# Fitting a nanobody to a greasy, arginine-edged site on a bacterial hydrolase

The target is an alpha/beta hydrolase family protein from bacteria, and the sequence used may be one domain of it. Alpha/beta hydrolases are a large enzyme family built around a central beta sheet flanked by helices.

The site poses a mixed chemical problem. Strand residues L3, A4, F6, I26 and V28 offer a greasy floor. Beside it, a loop presents F85, F86 and H87. Along one edge runs a helix where L90, L93 and V97 alternate with two arginines, R94 and R98. On the far side, R34, E56 and V57 add more charge and some grease. A binder has to cover the oily parts without wasting the charged ones.

The target sequence: MWLAGFSFGSYISIAHARQLDAAALISVAPPVGRWPFDALALPGCPWLVVQGENDEVVDPQAVFDFVERLESKPVLIRMPDTGHFFHRRLMDLRGAVRHAIRGWLPPPREVT

The starting binder is a nanobody, numbered here sequentially along its chain. Its long CDR3 loop does most of the work: I99, L101 and L103 lie over the strands and the phenylalanine loop, while L109 and I111 lean on the arginine-bearing helix. CDR2 covers F8, R34 and V57 of the target, and framework residues F37, R45, F47 and W115 fill in around E56, V57, F85 and H87.

The starting binder sequence: QVQLQESGGGLVQAGGSLRLSCAASGRTISDYVVGWFRQAPGKEREFVATISSSGRSTYYTDSVKGRFTISRDNAKNTVYLQMNSLKPDDTAVYYCAAIRLGLSEDGDLDIDGYWGQGTQVTVSS

Backbone model:
């Protein structure tokens, strides 16, 4: 089972990834500077973090610093010229995620 | 498809109040994060406020903190922006936006986002 979370929901998905035995985790715009991310039990699975560099809600530098402190680092994608709501960047977000997870196993069960 | 329609804009004197509504149709937006943005003539679009899908978490840009309140009524499929103590600098077209990220049953990223057409707010001195 793969998990994904955006903004406020990313905290919940990270917090439960190990308990749910997640095979992969995708976190978009996690509110690191606002919520106690350092207290979370970290996932034991492949993990992607995507963060816009012009995010008005989540401090991008707090996200980058959080990732840098981790011993087992997630893949980090920094999206330039991108705010919290991905205005005019949703296609870029979708493409970046698809590219980053392309080699992750197991793949999605079926594409229909 | 989701359509977002803003309403409640108008002309108001400085110090006055307005309540904007962002009504969604086509789909329930209860699992969407919703935000308000504004754009004054000749300026870039500016973030104003956002609210989590549950309504429990909110965030405001500094210039409106303490004066504006974002809220949602998921039963009415509507998000509100209560604007008090209005200033001429609040004059702008106000837009709502809604974004959701999830995973399909196949594990593919399911992301969608919608933007409203905007409602004009004019604050006279």

All the structures and outcomes below were computed, and none has been checked in an assay. Each variant is compared with the current lead, the best design up to that point.

1. The first mutation was I99L, in CDR3. When it was applied, contact with the target was predicted to strengthen, and the variant became the current lead. I99 had rested on the target's F6, F85, F86 and L90. L99 kept the three phenylalanines but let go of L90. Nearby, the binder's V33 picked up S7 and F8, while T50 lost F85. Leucine and isoleucine are equally greasy and similar in size, so a difference in side-chain shape may be what mattered, but the contacts don't settle it.

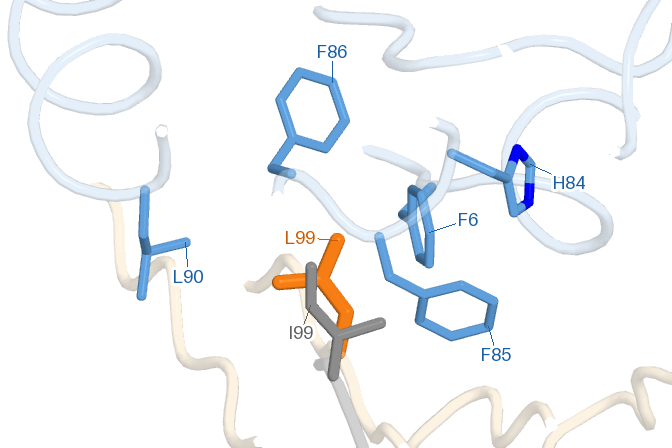
Close-up of I99L, with the old side chain in gray, the new one in orange and target residues F6, H84, F85, F86 and L90 in blue. The close-ups each come from a single predicted structure, whose polar contacts are dashed; the discussion ignores those that don't recur across predictions.

2. Next came L109F, at the CDR3 position facing the target's helix. Taken on its own, L109F appeared to be binding-neutral in the predictions, and the current lead stayed in place. L109 had packed against I26 and V97. The larger phenylalanine kept both, added R94, and came with a hydrogen bond from its own backbone to R98. The binder's D110 also formed a salt bridge with R94. Why these extra contacts brought no predicted gain is not clear from the model.

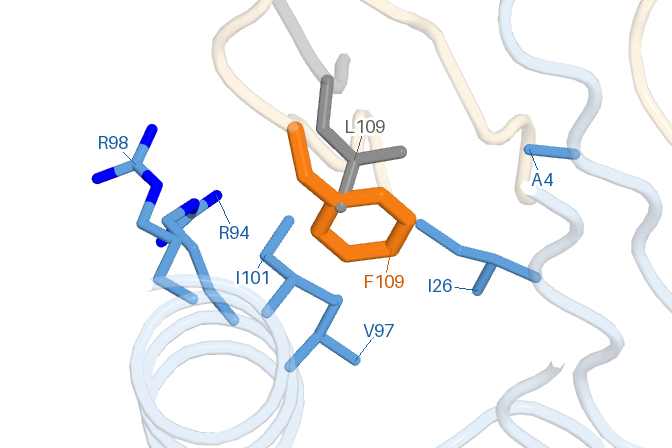
Close-up of L109F with target residues A4, I26, R94, V97, R98 and I101.

3. This variant combined four CDR3 mutations: L103I + E105D + L109F + I111V. The set was worth a look, because it was predicted to improve binding to the target, and it became the current lead. I103 reached L3 and A4 as well as W2, the only one of the three that L103 had been touching. D105 grazed W2, where E105 had no steady contact. F109 again covered I26, R94 and V97, with its backbone bonded to R98. V111 stayed against L90, L93 and R94 but lost a backbone hydrogen bond to R94. D108 and D110 now formed salt bridges with R98 and R94. Opposite charges meeting along the helix may have helped, though the four mutations came together and none can claim the credit. L109F alone had just looked neutral.

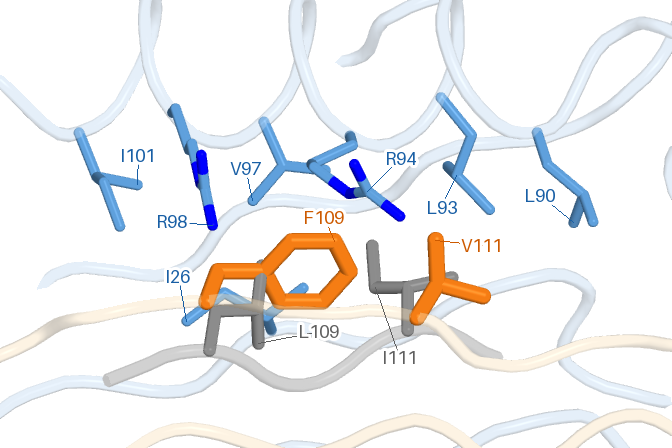
Close-up of L109F and I111V with target residues I26, L90, L93, R94, V97, R98 and I101.

4. Four mutations were again made at once: G35L + Y59F + S104K + F109L. Once they were introduced, the binder became a far weaker binder by prediction, and the current lead was kept. In CDR1, L35 pressed on F85, which G35 had only grazed. In CDR2, F59 lost the tyrosine's hydrogen bond to R34 and its packing on V57, though it gained F8. K104 had no steady contact, where S104 had brushed W2. L109 gave up I26, R94 and the backbone bond to R98. The binder's L99 also lost F86 and L90. The damage was probably shared, but this variant cannot say how.

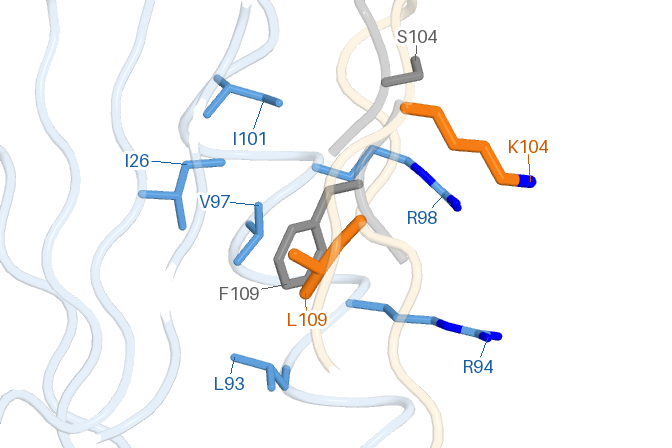
Close-up of F109L and S104K with target residues I26, L93, R94, V97, R98 and I101.

5. L101R placed a charged side chain in the middle of CDR3. When it was applied, contact with the target was predicted to weaken by a large margin, so the current lead stayed. L101 had been buried against A4, G5, F6 and V28, the greasy heart of the site. The model could not place the arginine variant reliably, so its new contacts can't be read. The likely reason is charge: arginine is a poor match for a patch made almost wholly of nonpolar residues.

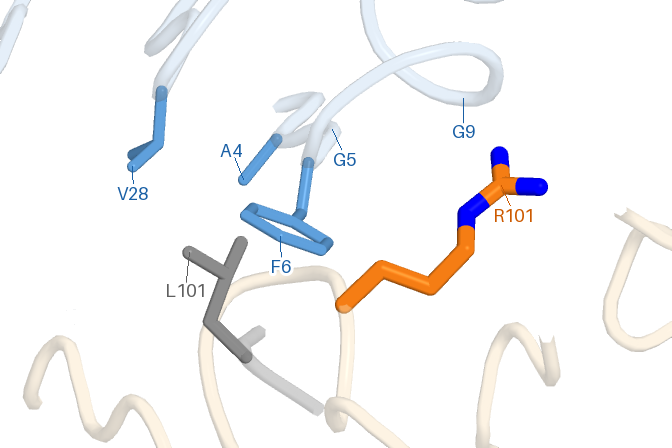
Close-up of L101R with target residues A4, G5, F6, G9 and V28.

6. G107Y put a large aromatic residue where CDR3 had a glycine. Taken on its own, G107Y appeared to disfavor binding strongly, again as a prediction, and the current lead was unchanged. G107 had made only light contact with the target's W2 and I101. With tyrosine there, the model no longer settled on a dependable arrangement, so there are no new contacts to interpret. Size is the plausible culprit, since glycine has no side chain and tyrosine has a big one.

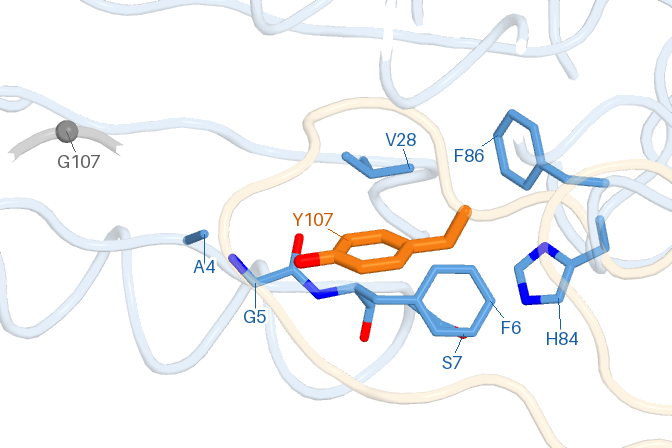
Close-up of G107Y, laid onto the earlier design's pose, with target residues A4, G5, F6, S7, V28, H84 and F86.

7. V34M, in CDR1, exchanged one greasy side chain for a longer one. The mutation was worth a look, because it wasn't predicted to move binding to the target in either direction, and the current lead stood. V34 had lightly touched F85, and M34 did the same. A residue with so small a part in the interface probably has little to lose or gain.

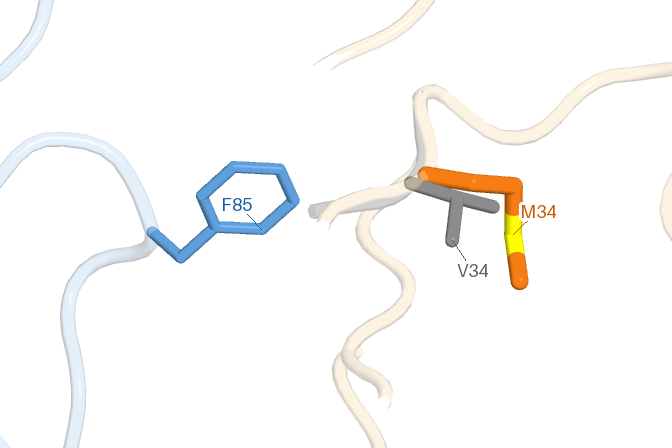
Close-up of V34M with target residue F85.

8. G35M tested the neighboring CDR1 glycine by itself. Once G35M was introduced, the binder became a weaker binder in the predictions, and the current lead was retained. G35 had only skimmed F85, whereas M35 packed on V57, H84 and F85. That local gain came with losses around it: T50 and S52 both came off F8, and L99 came off F86. The bulkier side chain may have pushed its neighbors out of place.

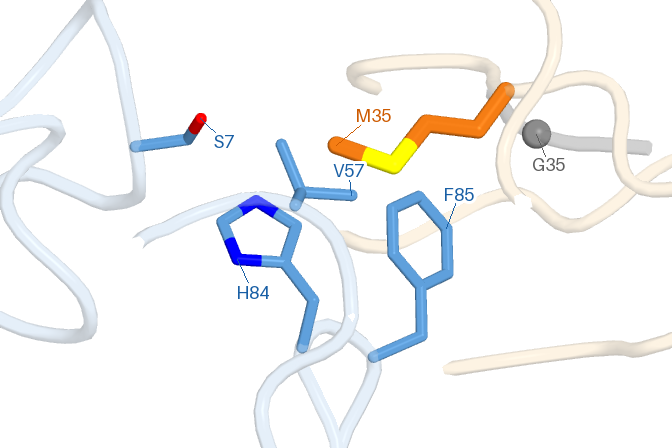
Close-up of G35M with target residues S7, V57, H84 and F85.

9. G113Q gave a long polar side chain to a glycine near the end of CDR3. When it was applied, contact with the target was predicted to strengthen, and this variant became the current lead. G113 had barely met L90. Q113 packed on L90, and its side chain formed a hydrogen bond to the backbone of F85. Elsewhere, a hydrogen bond to R34 passed from Y59 to the backbone of T58, and L99 lost F86 and L90. The new polar contact is a reasonable explanation, since glutamine can bond where glycine has no side chain to do so.

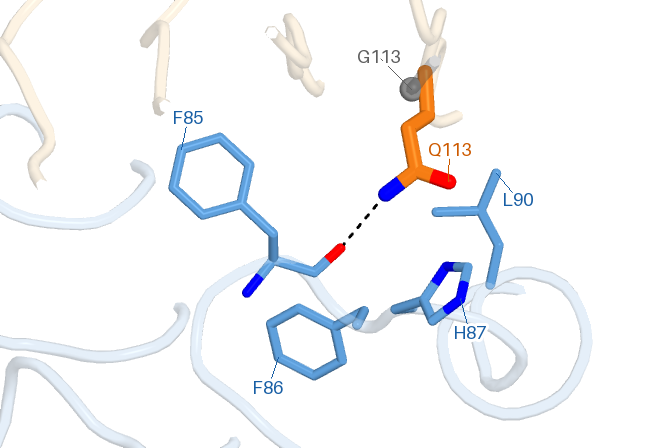
Close-up of G113Q with target residues F85, F86, H87 and L90.

10. G107S returned to the CDR3 glycine with a much smaller replacement. Taken on its own, G107S appeared to disfavor binding, by prediction, and the current lead remained. S107 packed on W2, a firmer contact than the glycine had made, while D110 gained packing on R94 and V111 gained L93. More contact did not mean a better prediction. Together with G107Y, this suggests that even a small side chain is unwelcome here.

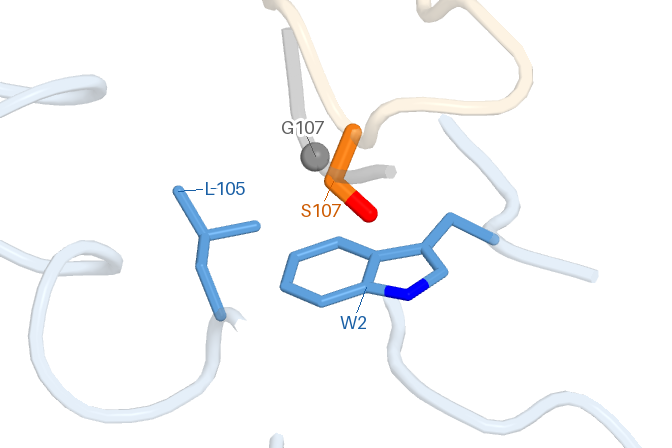
Close-up of G107S with target residues W2 and L105.

11. V33D swapped a greasy CDR1 residue for an acid. The mutation was worth a look, because it was predicted to improve binding to the target, and it became the current lead. V33 had packed on F6 and F85. D33 held on to F6 but lost F85, and the binder's F109 came away from I26. No new partner for the acid's charge appeared, so the contacts leave this improvement unexplained.

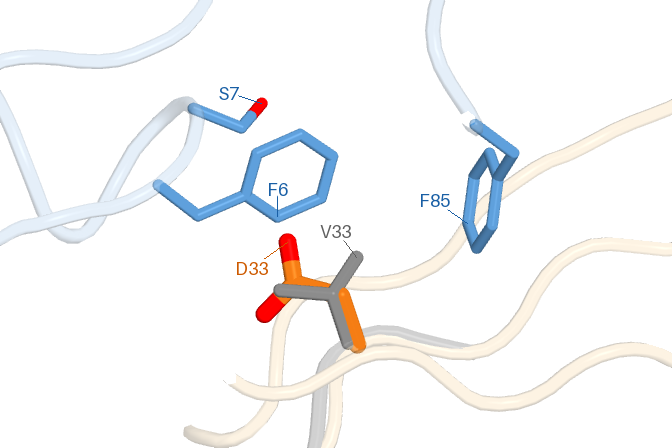
Close-up of V33D with target residues F6, S7 and F85.

12. Y59L removed an aromatic ring from CDR2. Once Y59L was introduced, the binder became a weaker binder, according to the model, and the current lead held. Y59 had packed on R34 and V57, and L59 packed on the same two residues. The contact partners alone therefore don't account for the loss. Leucine lacks both the ring and the polar group of tyrosine, which may make it a poorer companion for the arginine.

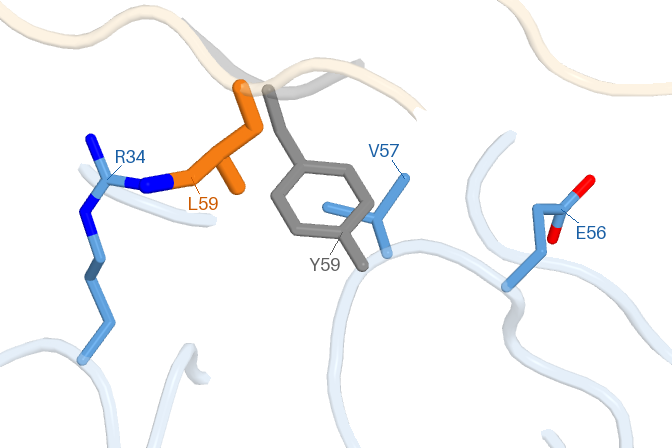
Close-up of Y59L with target residues R34, E56 and V57.

13. D106G stripped the side chain from an acidic CDR3 residue. When it was applied, contact with the target was predicted to persist unchanged, and the current lead stayed as it was. The binder's D106 had only brushed the target's P106, and G106 brushed the target's L105 instead. Neither amounts to much of an anchor, which fits the flat result.

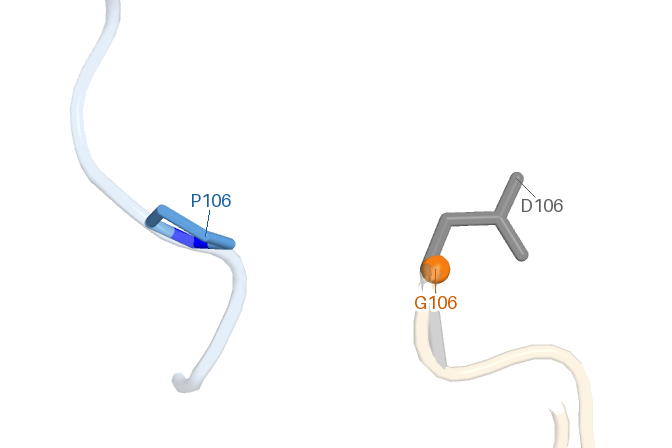
Close-up of D106G with target residue P106.

14. I103L reversed one of the CDR3 mutations already carried in the lead. Taken on its own, I103L appeared to be binding-neutral in the predictions, so the current lead was kept. Both side chains packed on W2, L3, A4 and I26. Around them, D105 lost a backbone hydrogen bond to W2 and V111 lost R94, while F109 regained I26. The two residues are equally greasy, and this patch seems to accept either.

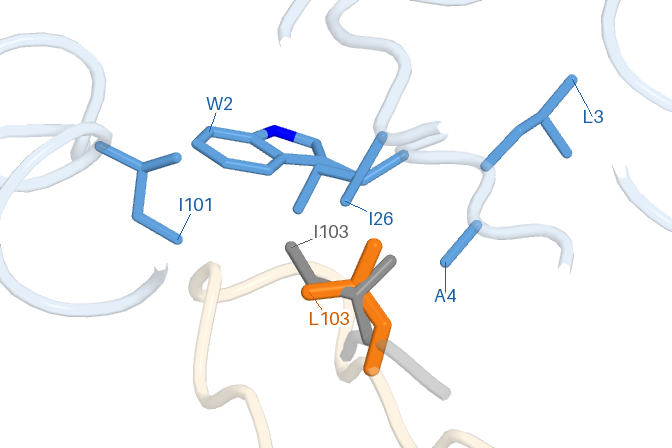
Close-up of I103L with target residues W2, L3, A4, I26 and I101.

15. S54R added a long, positively charged side chain to CDR2. The mutation was worth a look, because it wasn't expected to shift binding to the target, and the current lead did not change. S54 had made faint contact with F8, and R54 made no steady contact at all. The position appears to sit at the fringe of the interface, where little depends on it.

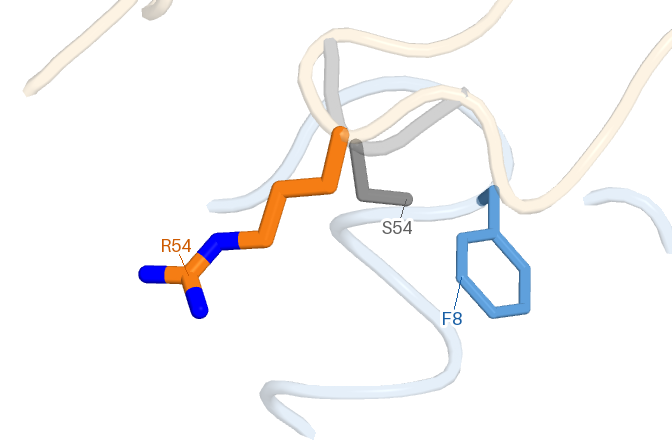
Close-up of S54R with target residue F8.

16. Four mutations arrived together: G35L + S57F + G107L + F109L. Once they were introduced, the binder became a far weaker binder in the model's estimate, and the current lead stayed. L35 packed on F85, and L107 packed on W2 and I101. F57 left F8 for I12 and W35. L109 kept R94 and V97, added L93, and moved its backbone hydrogen bond from R98 to R94. The whole binder shifted on the target, with D33 losing F6 and F47 losing E56. Added bulk at the two glycines may have contributed, but the mutations can't be separated here.

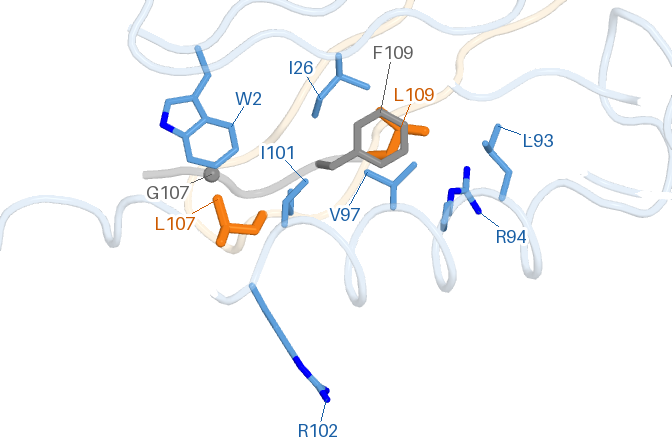
Close-up of F109L and G107L with target residues W2, I26, L93, R94, V97, I101 and R102.

17. D105L replaced a CDR3 acid with a greasy residue. When it was applied, contact with the target was predicted to hold steady, and the current lead was unchanged. D105 had made a backbone hydrogen bond to W2. L105 lost that bond and merely grazed W2, while F109 picked up I26. The bond to W2 is apparently not something the predicted binding relies on.

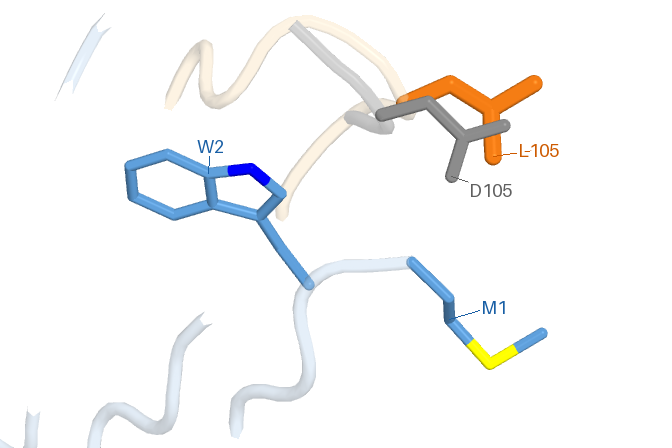
Close-up of D105L with target residues M1 and W2.

18. F109E set an acid in front of the helix's arginines. Taken on its own, F109E appeared to disfavor binding, as modelled, and the current lead was retained. F109 had packed on R94 and V97, with a backbone hydrogen bond to R98. E109 packed on V97 and R98 and gained a salt bridge with R98, but D110 lost its salt bridges with both R94 and R98. L101 also came off F6. The new acid probably competed with one already in place, so the charge brought no net benefit.

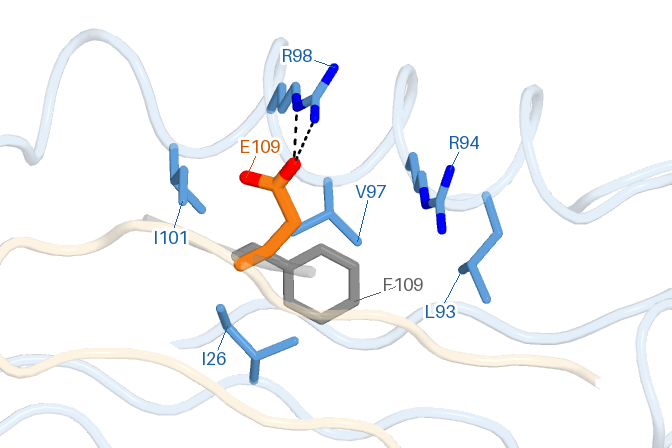
Close-up of F109E with target residues I26, L93, R94, V97, R98 and I101.

19. D105N kept the shape of the CDR3 aspartate while removing its charge. The mutation was worth a look, because it wasn't predicted to change binding to the target, and the current lead stood. N105 kept the same backbone hydrogen bond to W2 that D105 had made. With D105L also neutral, the charge at this position seems to matter little.

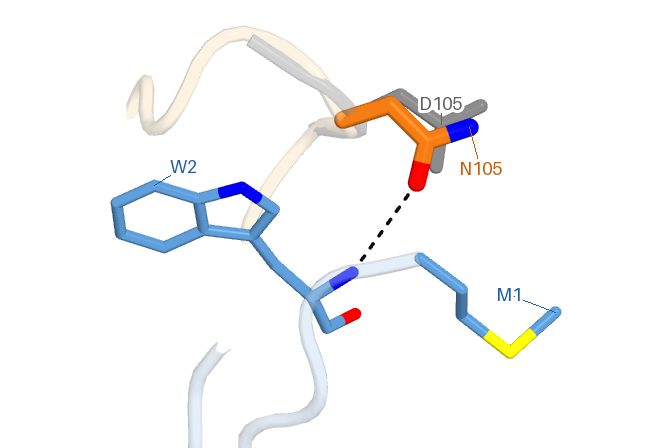
Close-up of D105N with target residues M1 and W2.

The best design overall was therefore the variant that introduced V33D. Relative to the starting binder it carries V33D + I99L + L103I + E105D + L109F + I111V + G113Q, and it was predicted to bind far better than the start.

The best design's sequence: QVQLQESGGGLVQAGGSLRLSCAASGRTISDYDVGWFRQAPGKEREFVATISSSGRSTYYTDSVKGRFTISRDNAKNTVYLQMNSLKPDDTAVYYCAALRLGISDDGDFDVDQYWGQGTQVTVSS

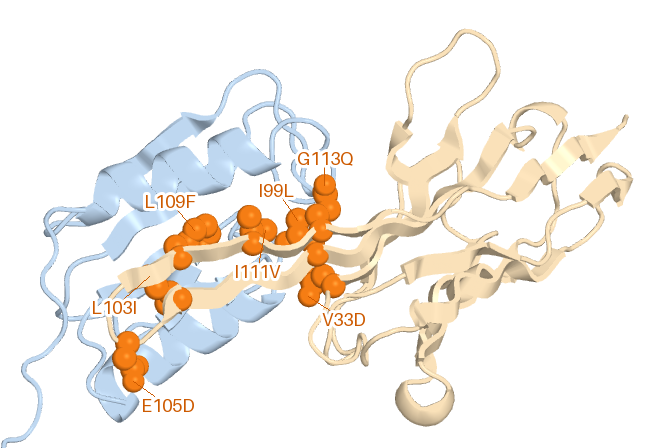
The whole complex, with the target in pale blue, the binder in pale orange and the side chains that differ from the start shown as orange spheres.

## What this target wants from a binder

The predictions favor a greasy CDR3 core over the strands. Position 101 calls for a nonpolar side chain such as leucine against A4, G5, F6 and V28, and a positive charge there was heavily penalized. Position 103 can be isoleucine or leucine. Position 99 favored leucine over isoleucine, close to F6 and F85.

Along the helix, the predictions favor combining grease with acid. Phenylalanine at 109 covers R94 and V97. It looked neutral when it first replaced leucine, but glutamate in its place was worse, and the return to leucine was tried only within groups that did badly. D108 and D110 pair with R94 and R98 in the best design. Neither was mutated, so their value is inferred from contacts alone. Valine at 111 arrived as part of a helpful group, and its own share is unknown.

Glutamine at 113 is favored for its reach to the backbone of F85, and tyrosine at 59 over leucine beside R34 and V57. Aspartate at 33 is favored too, for reasons the contacts don't reveal.

The main thing to avoid is side chains at the two glycines, 35 and 107. Every replacement tried there lowered the prediction, alone or in a group, even where it added contacts. Positions 34, 54, 105 and 106 tolerated the single changes tried, so they offer room to adjust other properties. The broader lesson is that counting new contacts is not enough: what a mutation does to its neighbors matters as well.